# Substitutions in a minibinder against Cas2

The target is the bacterial CRISPR-associated endoribonuclease Cas2: MLIISYDIANDKIRTKFSKFLTKYGRRIQYSVYEIQNSDRLLSVIQAEIEGTFEPQFSPADTVLIVPISLADEKKIIKYGYGANDDLDFLFIE

The starting design is a minibinder of 67 residues: MSPAEVRKKQRQATRRLQDIFFLVRLLRRLDRAAGGSGPSSEAARAIVRMLRRSARRFRALLRRLAQ

Folding the sequences together gives this model.
């Protein structure tokens, strides 16, 4: 299972991001989506975030991708505000 | 900032806090279902710690907007 949580300030960008995620999964909270855990699907989602959405982020915008499985539990992927500092420190590998 | 803009920011921050609380509960339930120990438990605790830090920031914002 992939959990994707986002905090995007711009209404237009947030709506486009939500519609993009609906292609791959379902909304389970206001800005939280549940998506099938697949390496291929994760790569597609990361490529679209990096190529289309991240260039349009405000400084405080954030996307958090949490893979929930034994195979992926060590990987936490965060874009935007605070992306590298806390999560990279918390990864033990 | 107009009163309408303040209320919009309050709603957005409140919704984000609700989402954070949901994520914390979900991660703790999944961690219990997986047995509560090992690398997955460590990863879940790390994510929960980060989410709680984020929640503190949104609570602080809501306090400032309530002036």
């Amino acid at each position: 299972m992939l959990i994707i949580s986002y905090d995007i300030a711009n209404d237009k960008i947030r709506t486009k991001f939500s519609k993009f995620l609906t292609k791959y999964g379902r909304r389970i909270q206001y800005s939280v989506y549940e998506i099938q855990n697949s390496d291929r699907l994760l790569s597609v989602i990361q490529a679209e975030i990096e190529g289309t959405f991240e260039p349009q982020f405000s400084p405080a915008d954030t996307v958090l991708i949490v893979p929930i499985s034994l195979a992926d539990e060590k990987k936490i992927i965060k874009y935007g505000y605070g992306a590298n500092d806390d999560l990279d420190f918390l990864f033990i590998e | 900032m107009s009163p309408a803009e303040v209320r919009k920011k309050q709603r957005q921050a409140t919704r984000r806090l609700q989402d954070i609380f949901f994520l914390v509960r979900l991660l703790r339930r999944l961690d219990r279902a997986a047995g509560g120990s090992g690398p997955s438990s460590e990863a879940a605790r790390a994510i929960v710690r980060m989410l709680r830090r984020s929640a503190r920031r949104f609570r602080a914002l809501l306090r400032r907007l309530a002036q």

The site is mostly strand surface. On the target, Ile3, Val32, Leu64, Val66 and Ile68 offer hydrophobic side chains, while Ser5, Asp7 and the loop at Tyr30 and Ser31 offer polar groups. The binder meets this surface with two helices. All structures here are predicted, and every outcome is computed from them rather than measured.

1. What is the likely effect of Arg16Asp? A large loss in predicted binding against the starting design. Arg16, on the binder's first helix, hydrogen-bonds to the target's Ser5 and the backbone of its Tyr6, and lies against its Asp7. With aspartate, the binder has no reliable placement. The short side chain probably cannot reach those partners, and it brings negative charge toward an acidic residue.

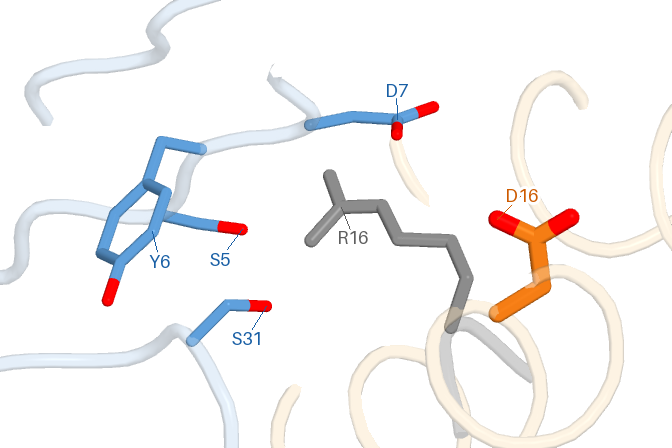
Arg16Asp is overlaid near target Ser5, Tyr6 and Asp7, with the old side chain gray, the new one orange and the target's residues blue. Here and below, any dashes link polar atoms that lie close in one sampled model; the text goes by what most predictions agree on, which may be fewer bonds.

2. Is the Phe21Arg + Ile47Ala variant a stronger binder? Yes, it is predicted to be stronger, and it becomes the best design so far. Position 21 has no consistent target contact before or after. On the second helix, Ile47 rests against target Val66 and Ile76, whereas Ala47 meets target Leu64. The binder shifts, and its Arg16, Leu23 and Leu27 gain contacts with target Ser31, Ser5 and Val66, respectively. A smaller residue at 47 may let the helices settle better, but neither substitution is tested alone.

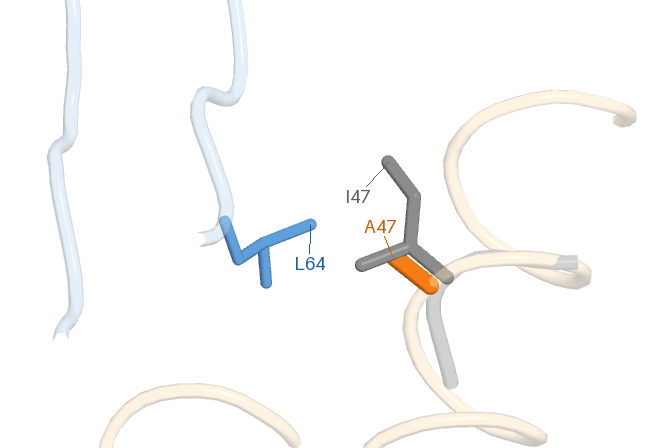
Ile47Ala is overlaid beside target Leu64.

3. After Leu27Val, does binding go down? Yes, it is predicted to fall. Leu27, on the first helix, touches target Val66, while valine finds no lasting partner. The binder moves, and its Leu51 loses contact with target Leu64. Valine is also hydrophobic, but seems too short to fill this space.

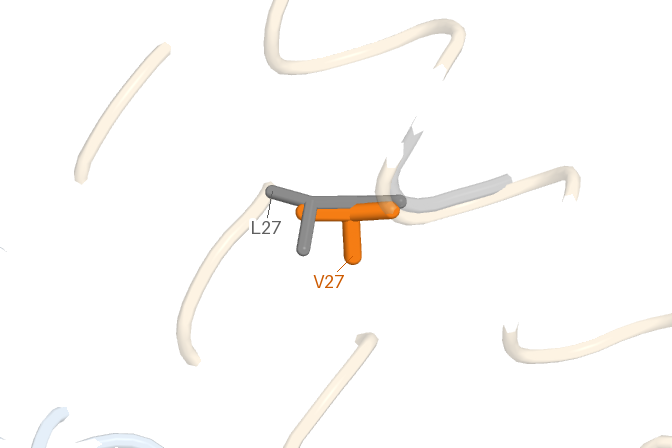
Leu27Val is shown with the old binder laid onto the new pose.

4. What is Arg15Gln + Arg16Gln likely to do? It is expected to weaken binding. Gln15 lies against target Tyr30, as the arginine does. Gln16 keeps the hydrogen bonds to the target's Ser31 and Tyr6 backbone and touches its Asp7, but loses the bond to its Ser5. That missing bond, or the loss of positive charge near target Asp7, could explain the decline, though position 15 may contribute.

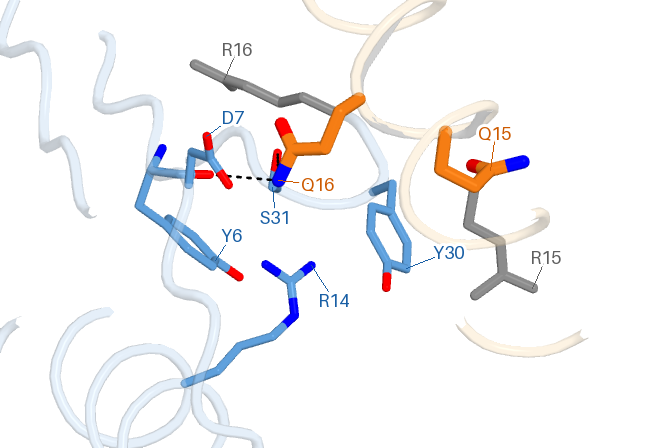
Arg15Gln + Arg16Gln is overlaid near target Tyr6, Asp7, Tyr30 and Ser31.

5. Does Leu23Arg + Leu26Met make a stronger binder? No, it is predicted to be far weaker. These first-helix leucines cover target Ser5 and Val32 (from Leu23) and target Ile3 (from Leu26), and the variant cannot be placed with confidence. Burying a charged arginine against the target's valine is a plausible cause, but the methionine's effect cannot be separated from it.

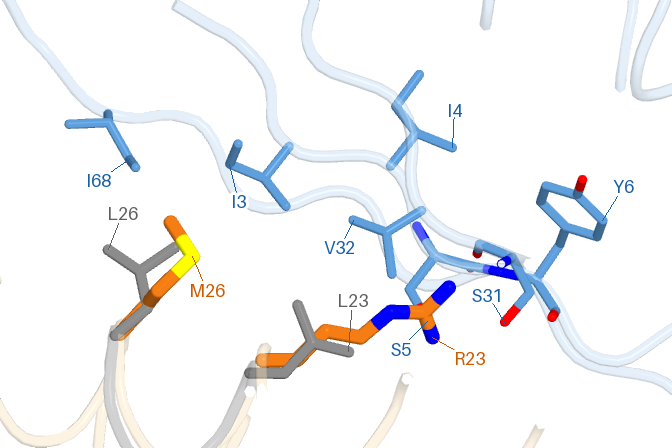
Leu23Arg + Leu26Met is overlaid near target Ile3, Ser5, Val32 and Ile68.

6. Does binding drop after Arg16Phe? Yes, predicted binding drops steeply. Arg16 hydrogen-bonds to the target's Ser5, Ser31 and Tyr6 backbone, and no dependable complex emerges with phenylalanine. The ring supplies bulk but cannot donate those bonds, which suggests that this position needs a long hydrogen-bond donor.

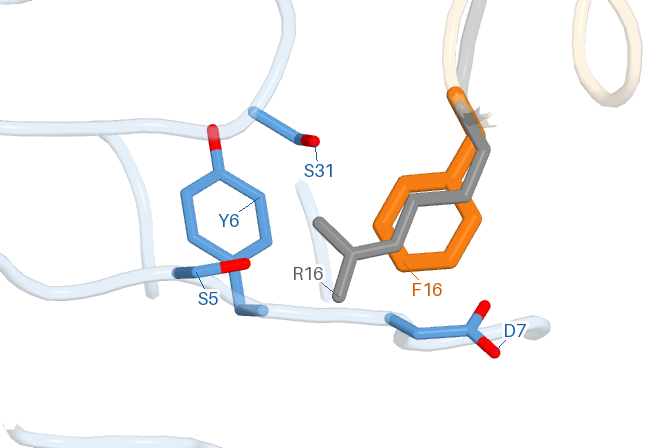
Arg16Phe is overlaid near target Ser5, Tyr6, Asp7 and Ser31.

7. What is the likely effect of Asp19Trp? A large loss in modelled binding. Asp19, on the first helix, hydrogen-bonds to the backbone of target Tyr30 and Ser31 and to that serine's side chain, while nestling against target Val32. The tryptophan variant has no clear position on the target. A small carboxylate suits a loop that offers hydrogen-bond donors, and a large ring probably crowds the loop while leaving them unsatisfied.

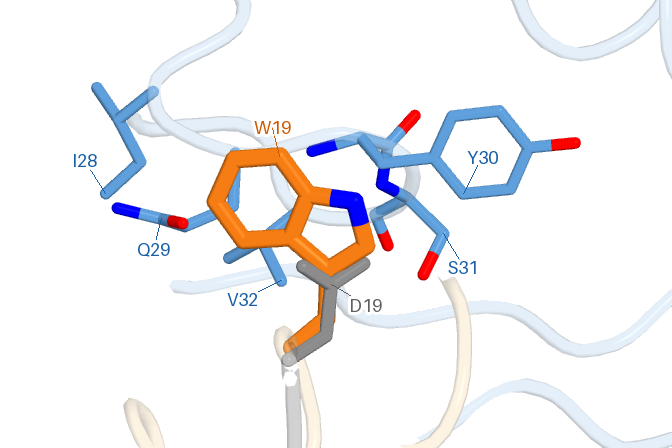
Asp19Trp is overlaid near target Gln29, Tyr30, Ser31 and Val32.

8. Is the Lys8Glu + Asp19Gly variant a stronger binder? No, it is predicted to be weaker. Lys8, on the first helix, forms a salt bridge with Asp11 on a target helix, and Glu8 has no regular partner. Gly19 only grazes target Gln29, Tyr30 and Val32. As the binder shifts, Arg16 trades its hydrogen bond to target Ser31 for a salt bridge with target Asp7 and packing against the loop, and Leu23 leaves target Ser5. Both substitutions remove polar contacts, so either may be responsible.

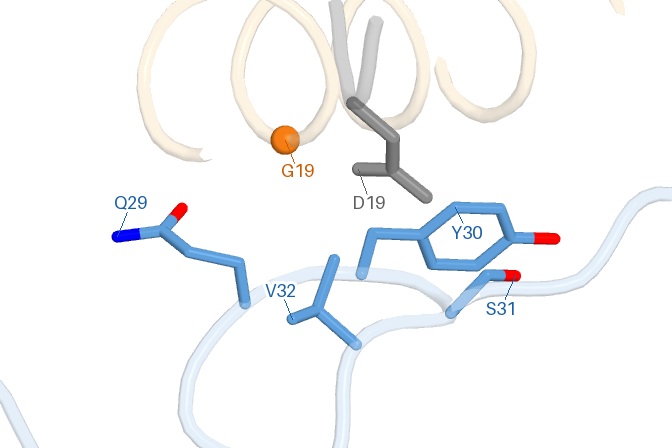
Asp19Gly is shown with target Gln29, Tyr30, Ser31 and Val32.

9. After Ser54Gln, does binding go down? No, it is predicted to rise, and this variant becomes the best design so far. Ser54, on the second helix, scarcely reaches target Asp7. Gln54 lies against that residue and hydrogen-bonds to target Thr62. The longer polar side chain appears to span a gap that serine leaves open, outweighing a shift that takes the binder's Leu51 off target Leu64.

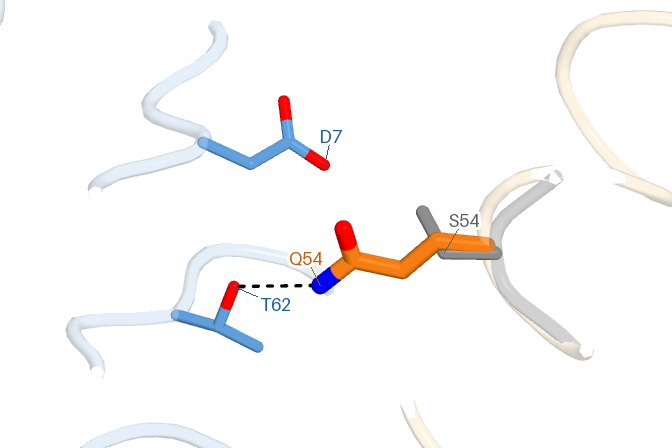
Ser54Gln is overlaid beside target Asp7 and Thr62.

10. What is likely to follow from Asp19Leu + Pro39Val? A large fall in predicted binding. The variant has no trustworthy bound arrangement. Pro39, on the second helix, has no stable target contact to lose, while Asp19 hydrogen-bonds to target Ser31. Leucine is close to aspartate in size but cannot make those side-chain bonds, so polarity probably matters here. Replacing the proline could also affect the binder's own shape.

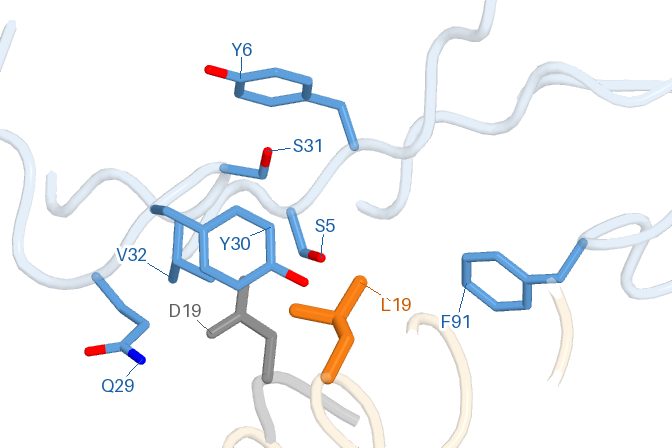
Asp19Leu is shown with target Gln29, Tyr30, Ser31 and Val32.

11. Does Leu30Ser + Ala33Leu bind more strongly? No, its computed binding is weaker. On the first helix, Leu30 only brushes target Val66, and Ala33 has no persistent contact. In the repositioned variant, Ser30 meets target Ile68 and Leu33 skims target Asp72 and Lys75. These contacts do not clearly explain the loss, although a polar residue beside isoleucine and a greasy one beside charges may both be poor matches.

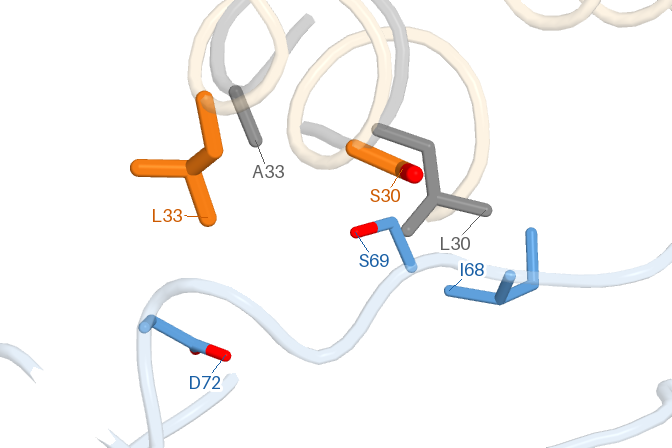
Leu30Ser + Ala33Leu is overlaid near target Ile68, Ser69 and Asp72.

12. Does binding fall after Leu23Glu? Yes, it is predicted to fall a long way. Leu23 sits against target Ser5 and Val32, and with glutamate the binder finds no convincing fit. Together with the arginine variant in trial 5, this suggests that the spot tolerates neither charge, probably because a charged group must shed water to enter it.

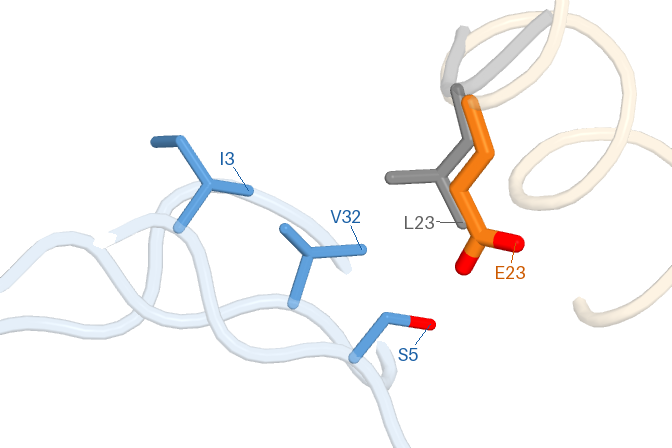
Leu23Glu is overlaid near target Ile3, Ser5 and Val32.

13. What is the likely effect of Ser40Tyr? A gain in predicted binding, making this the best design so far. Ser40, on the second helix, has only a glancing contact with target Glu73, and Tyr40 has an equally light one with target Leu90. The binder changes position, but these contacts do not account for the gain.

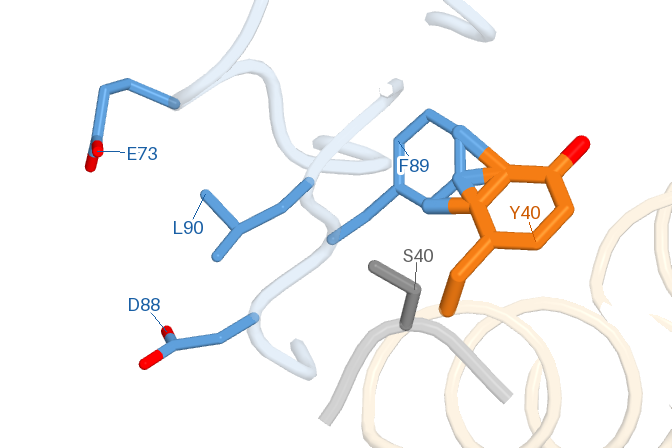
Ser40Tyr is shown with target Glu73, Asp88, Phe89 and Leu90.

14. Is the Leu27Phe variant a stronger binder? No, it is modelled as far weaker. Phe27 keeps the contact with target Val66 and adds one with target Ile76. However, the binder's Ala43 and Ala47 lose target Ile76 and Leu64, respectively, and Gln54 loses its hydrogen bond to target Thr62. The ring may wedge the second helix away. Since valine also fares worse, leucine seems to match the available space.

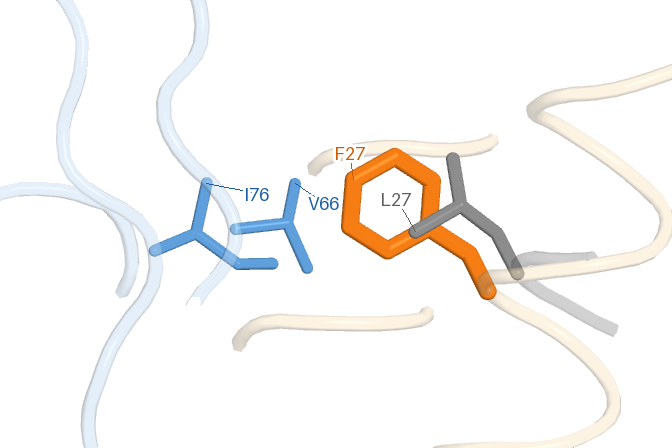
Leu27Phe is shown with target Val66 and Ile76.

15. After Ala44Leu, does binding go down? No, predicted binding stays about level, and the substitution is not carried forward. Ala44, on the second helix, hardly reaches target Ile76, while leucine packs against it. The binder shifts, so that its Gln12 gains a hydrogen bond to target Asp11 and its Phe22 leaves target Val32. The gains and the loss may cancel.

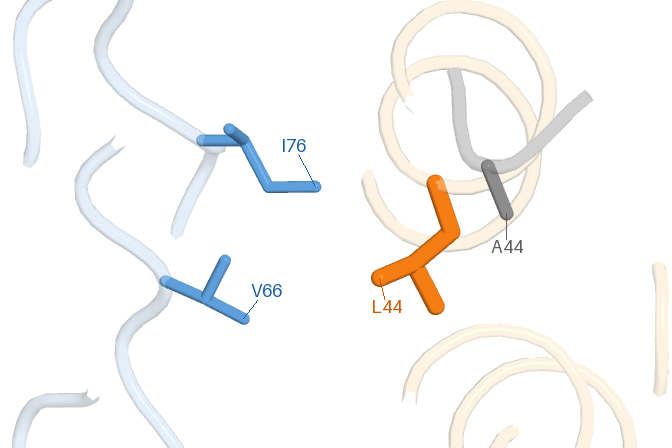
Ala44Leu is shown with target Val66 and Ile76.

16. What is Ala33Arg + Phe58Lys likely to do? It is expected to strengthen binding, and both substitutions are kept. Position 33 has no sustained target contact with either residue. On the second helix, Phe58 lies against target Asp7, while Lys58 forms a salt bridge with it. Elsewhere, the binder's Gln12 gains a hydrogen bond to target Asp11 and its Phe22 leaves target Val32. Pairing opposite charges is a plausible reason for the gain, though the trial does not isolate it.

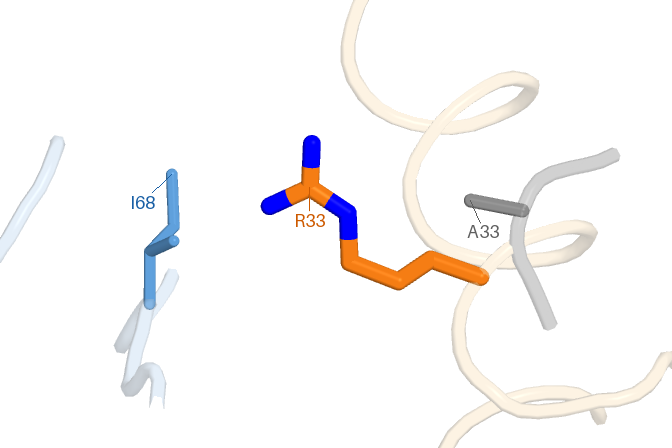
Ala33Arg is shown with target Ile68.

The best design overall carries Phe21Arg + Ala33Arg + Ser40Tyr + Ile47Ala + Ser54Gln + Phe58Lys and is predicted to bind far better than the start. Its sequence is: MSPAEVRKKQRQATRRLQDIRFLVRLLRRLDRRAGGSGPYSEAARAAVRMLRRQARRKRALLRRLAQ

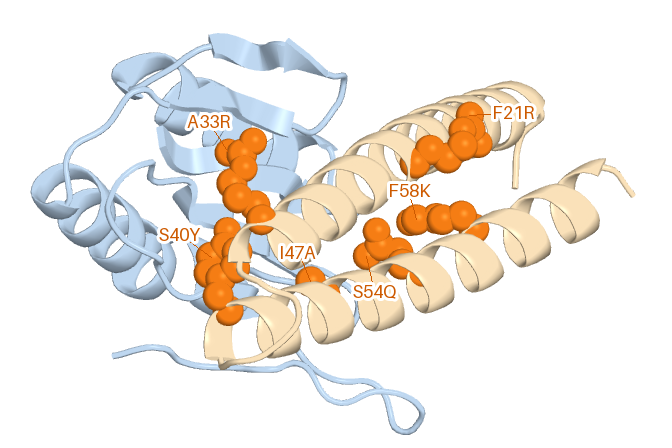
The whole final complex is shown with the target pale blue, the binder pale orange and the side chains that differ from the start as orange spheres.

What does this target want from a binder? On the first helix, the predictions favor two polar anchors: arginine at 16, reaching the target's Ser5, Ser31 and Tyr6 backbone, and aspartate at 19, fitted to the target's loop at Tyr30 and Ser31. Nearby, the binder's Lys8 and Gln12 engage target Asp11, and its Arg15 rests on target Tyr30. The binder's Phe22, Leu23, Leu26, Leu27 and Leu30 then form a hydrophobic face over the strands.

On the second helix, the favored design has small alanines at 43 and 47 against target Ile76 and Leu64. A long polar glutamine at 54 bonds to target Asp7 and Thr62, and a positive lysine at 58 pairs with that same aspartate. In the final complex, the binder's Tyr40 also rests on target Ile76 and hydrogen-bonds to the backbone of target Pro67. The support for Ala47 and Lys58 comes only from paired substitutions.

The predictions argue against an acidic or aromatic residue at 16, giving up the carboxylate at 19, a charge at 23, and either shrinking or enlarging the leucine at 27. They also caution against adding bulk merely to gain a contact, since it can cost others elsewhere.